A lone tryptophan sits among the residues of this site on a carboxymuconolactone decarboxylase-like domain-containing protein. The site is mostly helical, mixing nonpolar side chains with acidic and basic ones, and the binder is a 72-residue minibinder.

Target sequence: MKQRLQFFAKALEIMKGVSALNKAVDECGLEVSLLHLIKLRASQINGCSYCVEMHSREAGRDGETEQRLYLVSAWKESPLFSERERAAFAWTEAVTKIADHGVSDELYARTLEHFSEEELVKLSVAIGMINTWNRLCVPFHALHPMPSAKAA

Starting binder: GVKALAEEIQEANLDSFKEIKALFSSGKVSRESVELFIKYLIMMYIDYYPDVKTPENIQRAFNALMEFLLSL

The two are predicted to dock like this:
Amino acid sequence: MKQRLQFFAKALEIMKGVSALNKAVDECGLEVSLLHLIKLRASQINGCSYCVEMHSREAGRDGETEQRLYLVSAWKESPLFSERERAAFAWTEAVTKIADHGVSDELYARTLEHFSEEELVKLSVAIGMINTWNRLCVPFHALHPMPSAKAA
Amino acid sequence: GVKALAEEIQEANLDSFKEIKALFSSGKVSRESVELFIKYLIMMYIDYYPDVKTPENIQRAFNALMEFLLSL
């Protein structure tokens, strides 16, 4: 399988802007673990194999357990996630699928029980950021790294 | 090691390196943009090469990839 279009190389200058926003998201002050989890969840919803591989690997690098990572796709049915994490997952799913049902007043109110208004803007921009990556990687068939046996 | 990381990145991304070299030579992209692209590629692969995860080895990998790109 080969990447359909090398979007990073084809449009380096606009990708600088994408990279700058990505850096701002990573540095915005939300917990690193939380960012990994919502990026993984959005990527699962959008079917982005590149982003699922990357965000699972980066989460594990930063101390996330394999059990929690395996259960992100089924977070509702697992006791392993805090109320703040569960609120972030619900918000992530609604915002990722925004054209399906919008975002209800009830969900907004429940999310504000666990996130300040400033944090909710940051979370929402982070969700937009991962969805932007998903919308580049999926259509253009980005391939996750597959290092050779001699490198492993 | 550094050589293995750089070779894998070169092999997997050869067409992109050629394209970016042509854009750089024609003035259509800045050196900063080229460097960002190379740093991005290193970050994609670095977790599979734990021996390279030092500032010195990351710099060596970066320099090798810049040299490769500019030599095209």

Every structure here is modeled and every statement about binding is a prediction drawn from those models, with nothing measured. Each step mutates the binder and is compared with the baseline, the best design so far.

## Step 1: Positions 29 and 33

We mutate loop valine 29 to lysine and, in helix 2, serine 33 to methionine. The starting binder has no reliable placement on the target, so their contacts are unknown. Predicted binding is reduced, and the baseline stays. The variant cannot be placed either, which leaves no structural explanation.

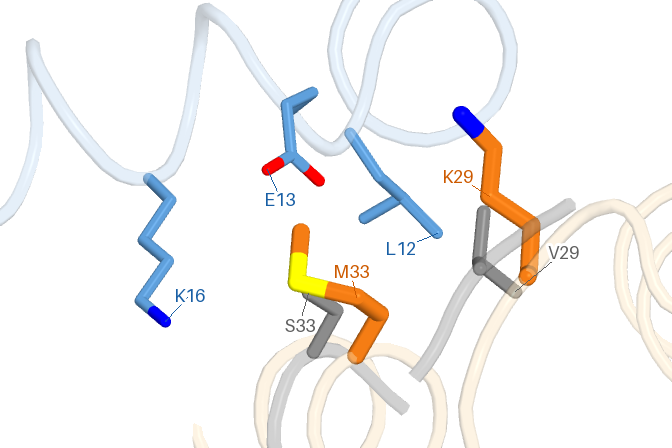
Valine 29 to lysine and serine 33 to methionine, with old side chains gray, new ones orange, and target Leu12, Glu13 and Lys16 blue. In every panel, a dashed line is a polar contact in that particular model; only those that persist from model to model count as bonds in the text.

## Step 2: Position 20

Changing isoleucine 20 to valine shortens a helix 1 side chain whose partners are still undefined. Predicted binding is essentially unchanged, so Ile20 remains. The model does set Val20 against target Ala9 and Leu12, but this brings no clear advantage.

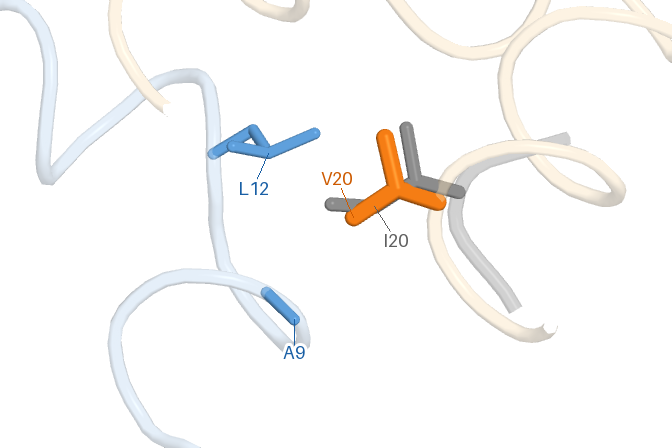
Isoleucine 20 to valine, with target Ala9 and Leu12.

## Step 3: Positions 29 and 33

Next come valine 29 to asparagine and serine 33 to phenylalanine, again without known contacts. The pair is computed to be unfavorable and is dropped. The binder's position remains uncertain, and neither mutation can be singled out.

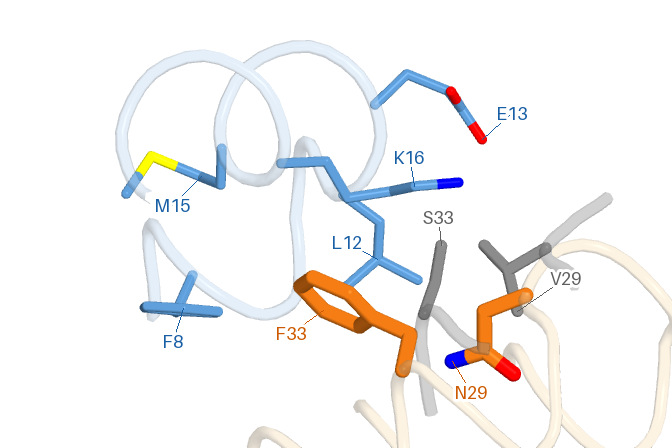
Valine 29 to asparagine and serine 33 to phenylalanine, with target Phe8, Leu12, Glu13, Met15 and Lys16.

## Step 4: Position 36

In helix 2 of the still unplaced binder, we change leucine 36 to alanine. Predicted affinity increases, and this becomes the baseline. The binder now has a defined pose, with Ala36 grazing target Phe8 and Lys16. Leucine may have been too bulky to let the helix settle there.

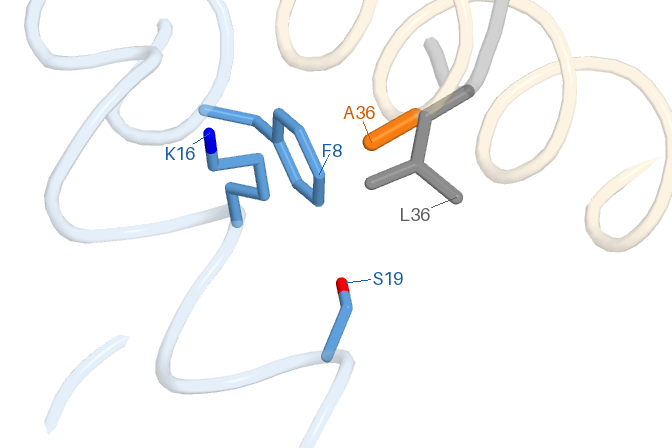
Leucine 36 to alanine, with target Phe8, Lys16 and Ser19.

## Step 5: Positions 20 and 53

This step combines isoleucine 20 to leucine with lysine 53 to glutamine. Ile20 rests on target Ala9 and Leu12, while loop residue Lys53 lies near the similarly charged target Arg61. Predicted binding is sharply reduced, and both mutations are discarded. No dependable pose remains. Leucine's different branching may fit poorly, but the two effects cannot be separated.

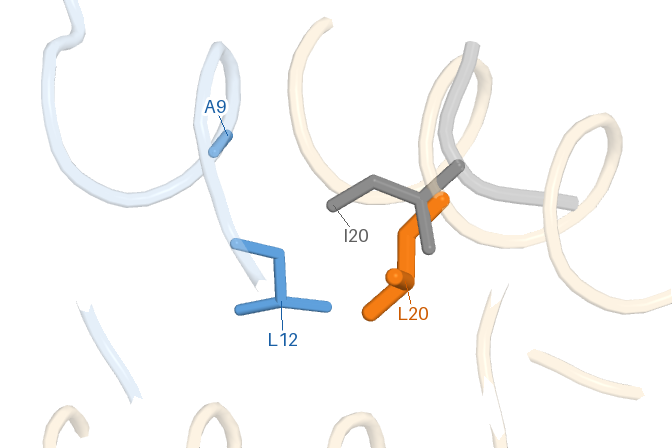
Isoleucine 20 to leucine, with target Ala9 and Leu12.

## Step 6: Position 37

Mutating phenylalanine 37 to leucine removes a helix 2 ring that lies against target Phe8, Ala9 and Leu12. Predicted affinity decreases, so Phe37 stays. The model no longer places the binder reliably, suggesting that this nonpolar patch needs a broad aromatic surface.

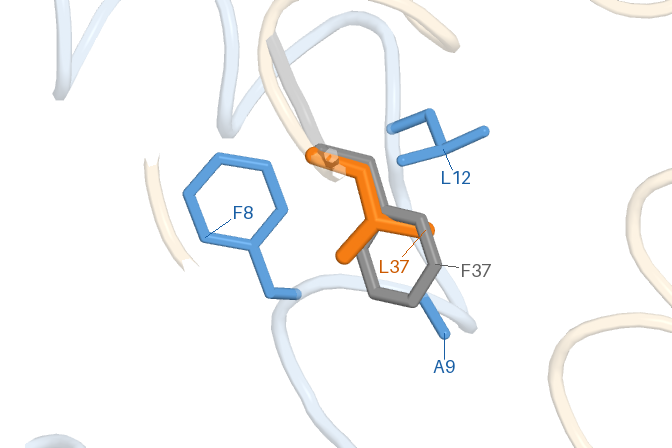
Phenylalanine 37 to leucine, with target Phe8, Ala9 and Leu12.

## Step 7: Position 36

Changing alanine 36 to serine adds a hydroxyl where the binder brushes target Phe8 and Lys16. The mutation is computed to be about neutral, and Ala36 is retained. Ser36 keeps those light contacts and also grazes target Ser19, while binder Ser33 loses its packing against target Glu13 and Lys16. Small size seems to matter more than polarity here.

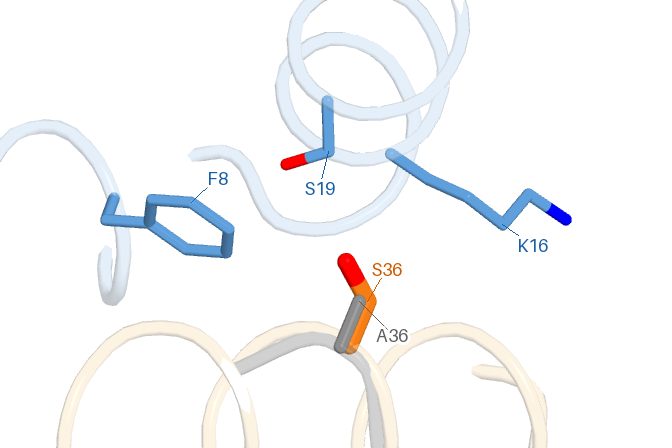
Alanine 36 to serine, with target Phe8, Lys16 and Ser19.

## Step 8: Position 20

The mutation of isoleucine 20 to valine returns, now with Ala36 present and Ile20 contacting target Ala9 and Leu12. Predicted affinity holds about level, and the baseline keeps isoleucine. Valine reaches the same partners, which probably explains the tolerance, although binder Ser33 no longer packs against target Glu13.

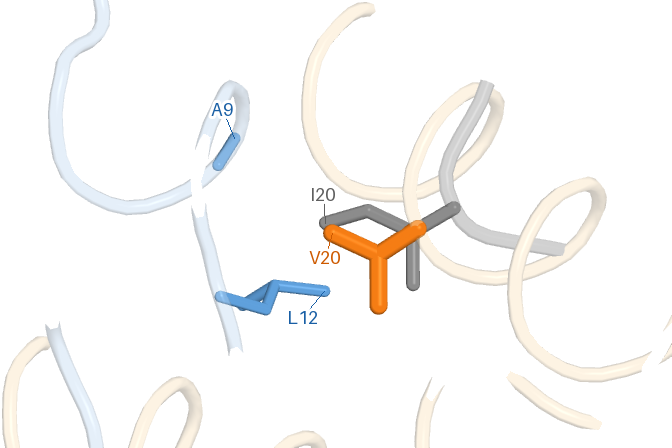
Isoleucine 20 to valine, beside target Ala9 and Leu12.

## Step 9: Position 43

Further along helix 2, we mutate methionine 43 to arginine. The methionine has no persistent contact with the target. Predicted binding is greatly improved, and Arg43 is carried forward. It forms salt bridges with target Asp26 and Glu58 and lies against target Met54. Pairing with these acids apparently outweighs any repulsion from nearby target Lys39.

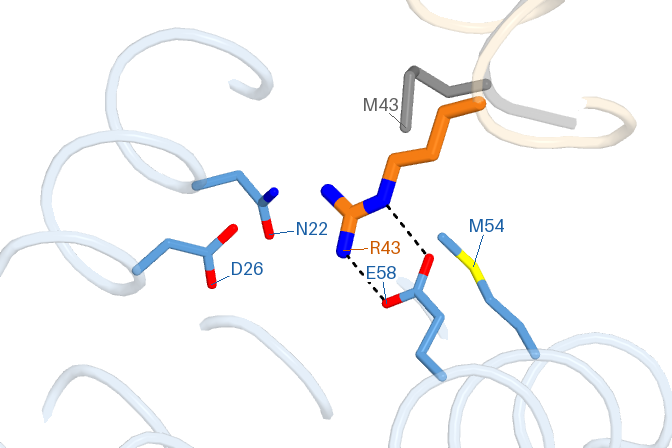
Methionine 43 to arginine, with target Asn22, Asp26, Met54 and Glu58.

## Step 10: Position 32

Changing glutamate 32 to tryptophan replaces a helix 2 acid that only skims target Lys16. This is computed to be strongly unfavorable and is not kept. Trp32 presses against that lysine, but binder Ala36 loses its packing with target Phe8, as does binder Phe37 with target Ala9. The large ring may shift the helix, and losing a negative charge near lysine may add to the cost.

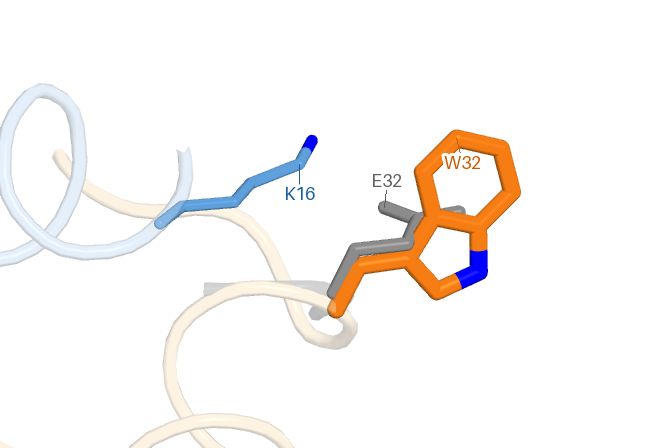
Glutamate 32 to tryptophan, with target Lys16.

## Step 11: Positions 43 and 53

Here we change arginine 43 to tyrosine and lysine 53 to glutamine. Arg43 bridges target Asp26 and Glu58 and touches target Met54, while Lys53 sits near target Arg61. Predicted affinity decreases steeply, so the baseline stands.

Tyr43 contacts target Met54 and hydrogen bonds to target Glu58, but the salt bridges are gone, and Gln53 has no lasting partner. Binder Ala36 and Met44 also lose packing with target Phe8 and Pro145, respectively. The missing charge at 43 is a likely cause, though this step does not isolate it.

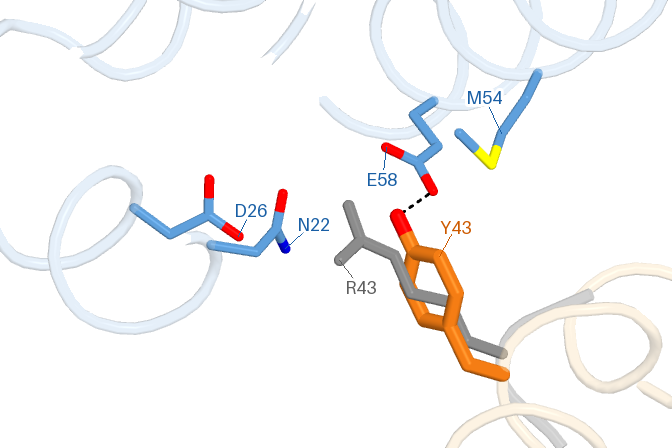
Arginine 43 to tyrosine, with target Asn22, Asp26, Met54 and Glu58.

## Step 12: Position 53

Mutating lysine 53 to arginine preserves the positive charge near target Arg61. Predicted binding is improved, and Arg53 joins the baseline. The like charges remain close, but the side chains now pack together. Arginines can stack their flat guanidinium groups despite their charge, which may account for the gain.

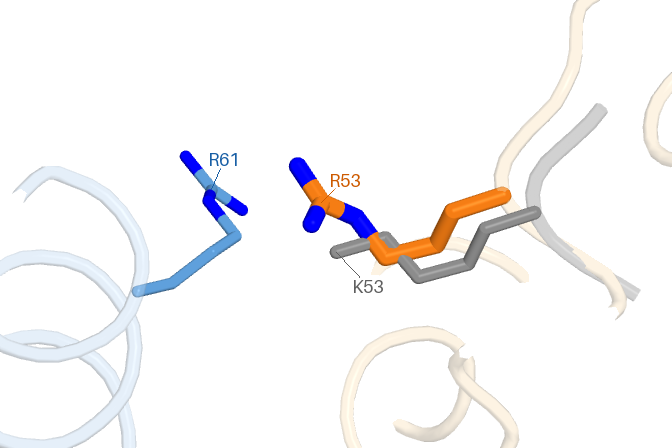
Lysine 53 to arginine, with target Arg61.

## Step 13: Positions 13 and 33

This step pairs asparagine 13 to tyrosine, in helix 1, with serine 33 to alanine. Binder Asn13 has no regular target contact. Ser33 sits against target Leu12, Glu13 and Lys16 and hydrogen bonds to the glutamate. The combination is computed to be favorable, and both mutations are kept.

Tyr13 lightly touches target Gln6, while Ala33 retains the packing without the hydrogen bond. Alanine's preference for helices or the tyrosine's added contact could be responsible.

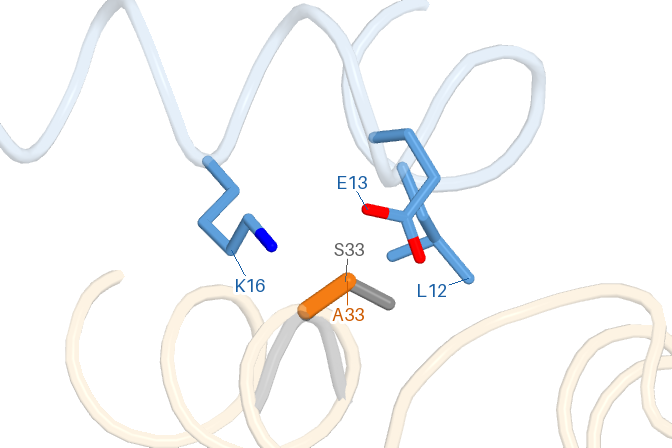
Serine 33 to alanine, with target Leu12, Glu13 and Lys16.

## Step 14: Positions 32 and 33

We now change glutamate 32 to aspartate and alanine 33 to tryptophan. Glu32 just reaches target Lys16, and Ala33 nestles against target Leu12, Glu13 and Lys16. Predicted binding is greatly reduced, and neither is adopted. The pose becomes uncertain. Crowding by tryptophan is plausible, although aspartate, a poorer helix former, may contribute.

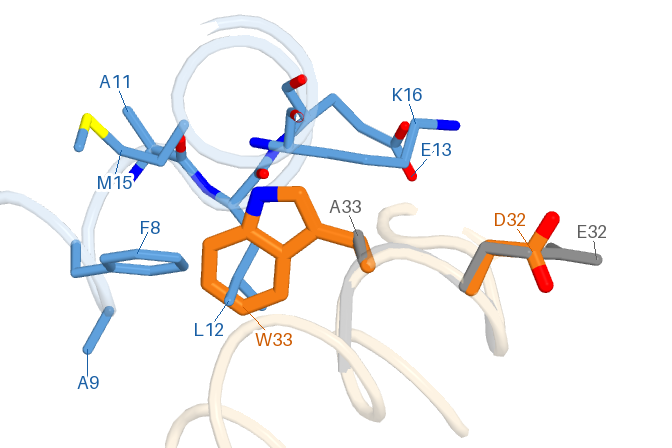
Glutamate 32 to aspartate and alanine 33 to tryptophan, overlaid on the earlier design's pose, with target Phe8, Ala9, Ala11, Leu12, Glu13, Met15 and Lys16.

## Step 15: Position 37

Changing phenylalanine 37 to tryptophan enlarges the ring facing target Phe8, Ala9 and Leu12. With predicted binding about unchanged, Phe37 stays. Trp37 covers the same residues, while binder Ala36 loses its packing with target Lys16. Either aromatic ring seems to supply the surface that leucine lacks.

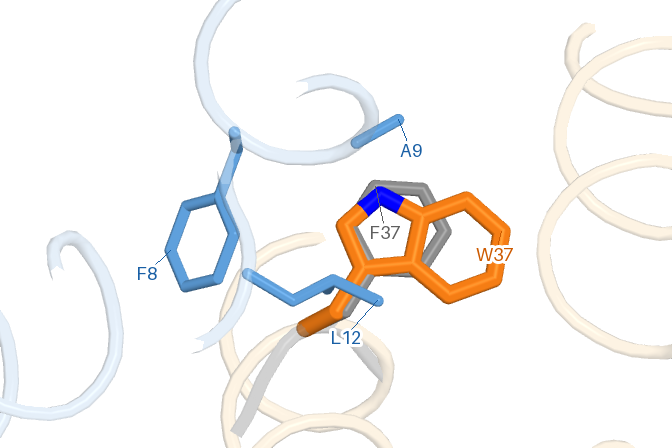
Phenylalanine 37 to tryptophan, with target Phe8, Ala9 and Leu12.

## Step 16: Position 47

In helix 2, we mutate aspartate 47 to tryptophan. Asp47 forms salt bridges with target Arg57 and Arg61, close to the like charge of target Glu58. Predicted affinity decreases greatly, and Asp47 remains. Trp47 still touches those arginines but cannot pair with their charges, which probably explains much of the loss. Binder Arg43 also loses its packing with target Met54, and binder Met44 its backbone hydrogen bond to target Arg57.

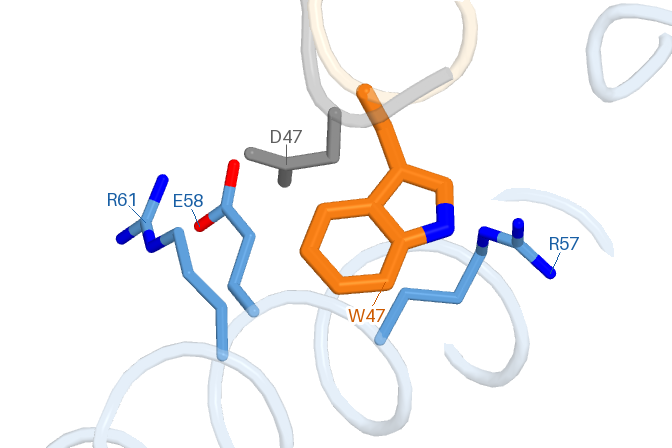
Aspartate 47 to tryptophan, with target Arg57, Glu58 and Arg61.

## What this target wants

The best design comes from step 13 and carries Tyr13, Ala33, Ala36, Arg43 and Arg53. Its predicted binding is greatly improved over the start, and its interface is modeled with confidence.

Final binder: GVKALAEEIQEAYLDSFKEIKALFSSGKVSREAVEAFIKYLIRMYIDYYPDVRTPENIQRAFNALMEFLLSL

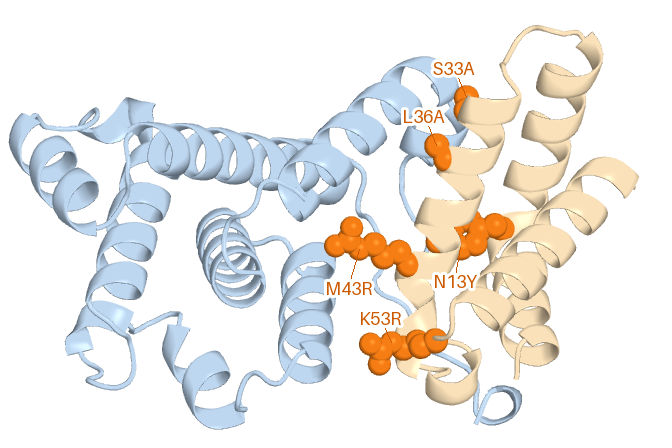
The whole final complex, with the target pale blue, the binder pale orange, and side chains that differ from the start as orange spheres.

The predictions favor nonpolar cover over target Phe8, Ala9 and Leu12, with isoleucine or valine at binder position 20 and an aromatic ring at 37. Small residues suit positions 33 and 36, where helix 2 appears to approach closely. Binder Tyr40 contacts target Phe8 and Trp133, and binder Met44, Tyr45 and Tyr48 meet target Pro145, though these positions are untested.

On the charged part of the site, the predictions favor arginine at 43 for target Asp26 and Glu58, aspartate at 47 for target Arg57 and Arg61, and arginine over lysine at 53. They argue against leucine at 36 or 37 and tryptophan at 32 or 47. Less certainly, because the evidence comes from paired mutations, they also disfavor leucine at 20, large residues at 33 and tyrosine at 43.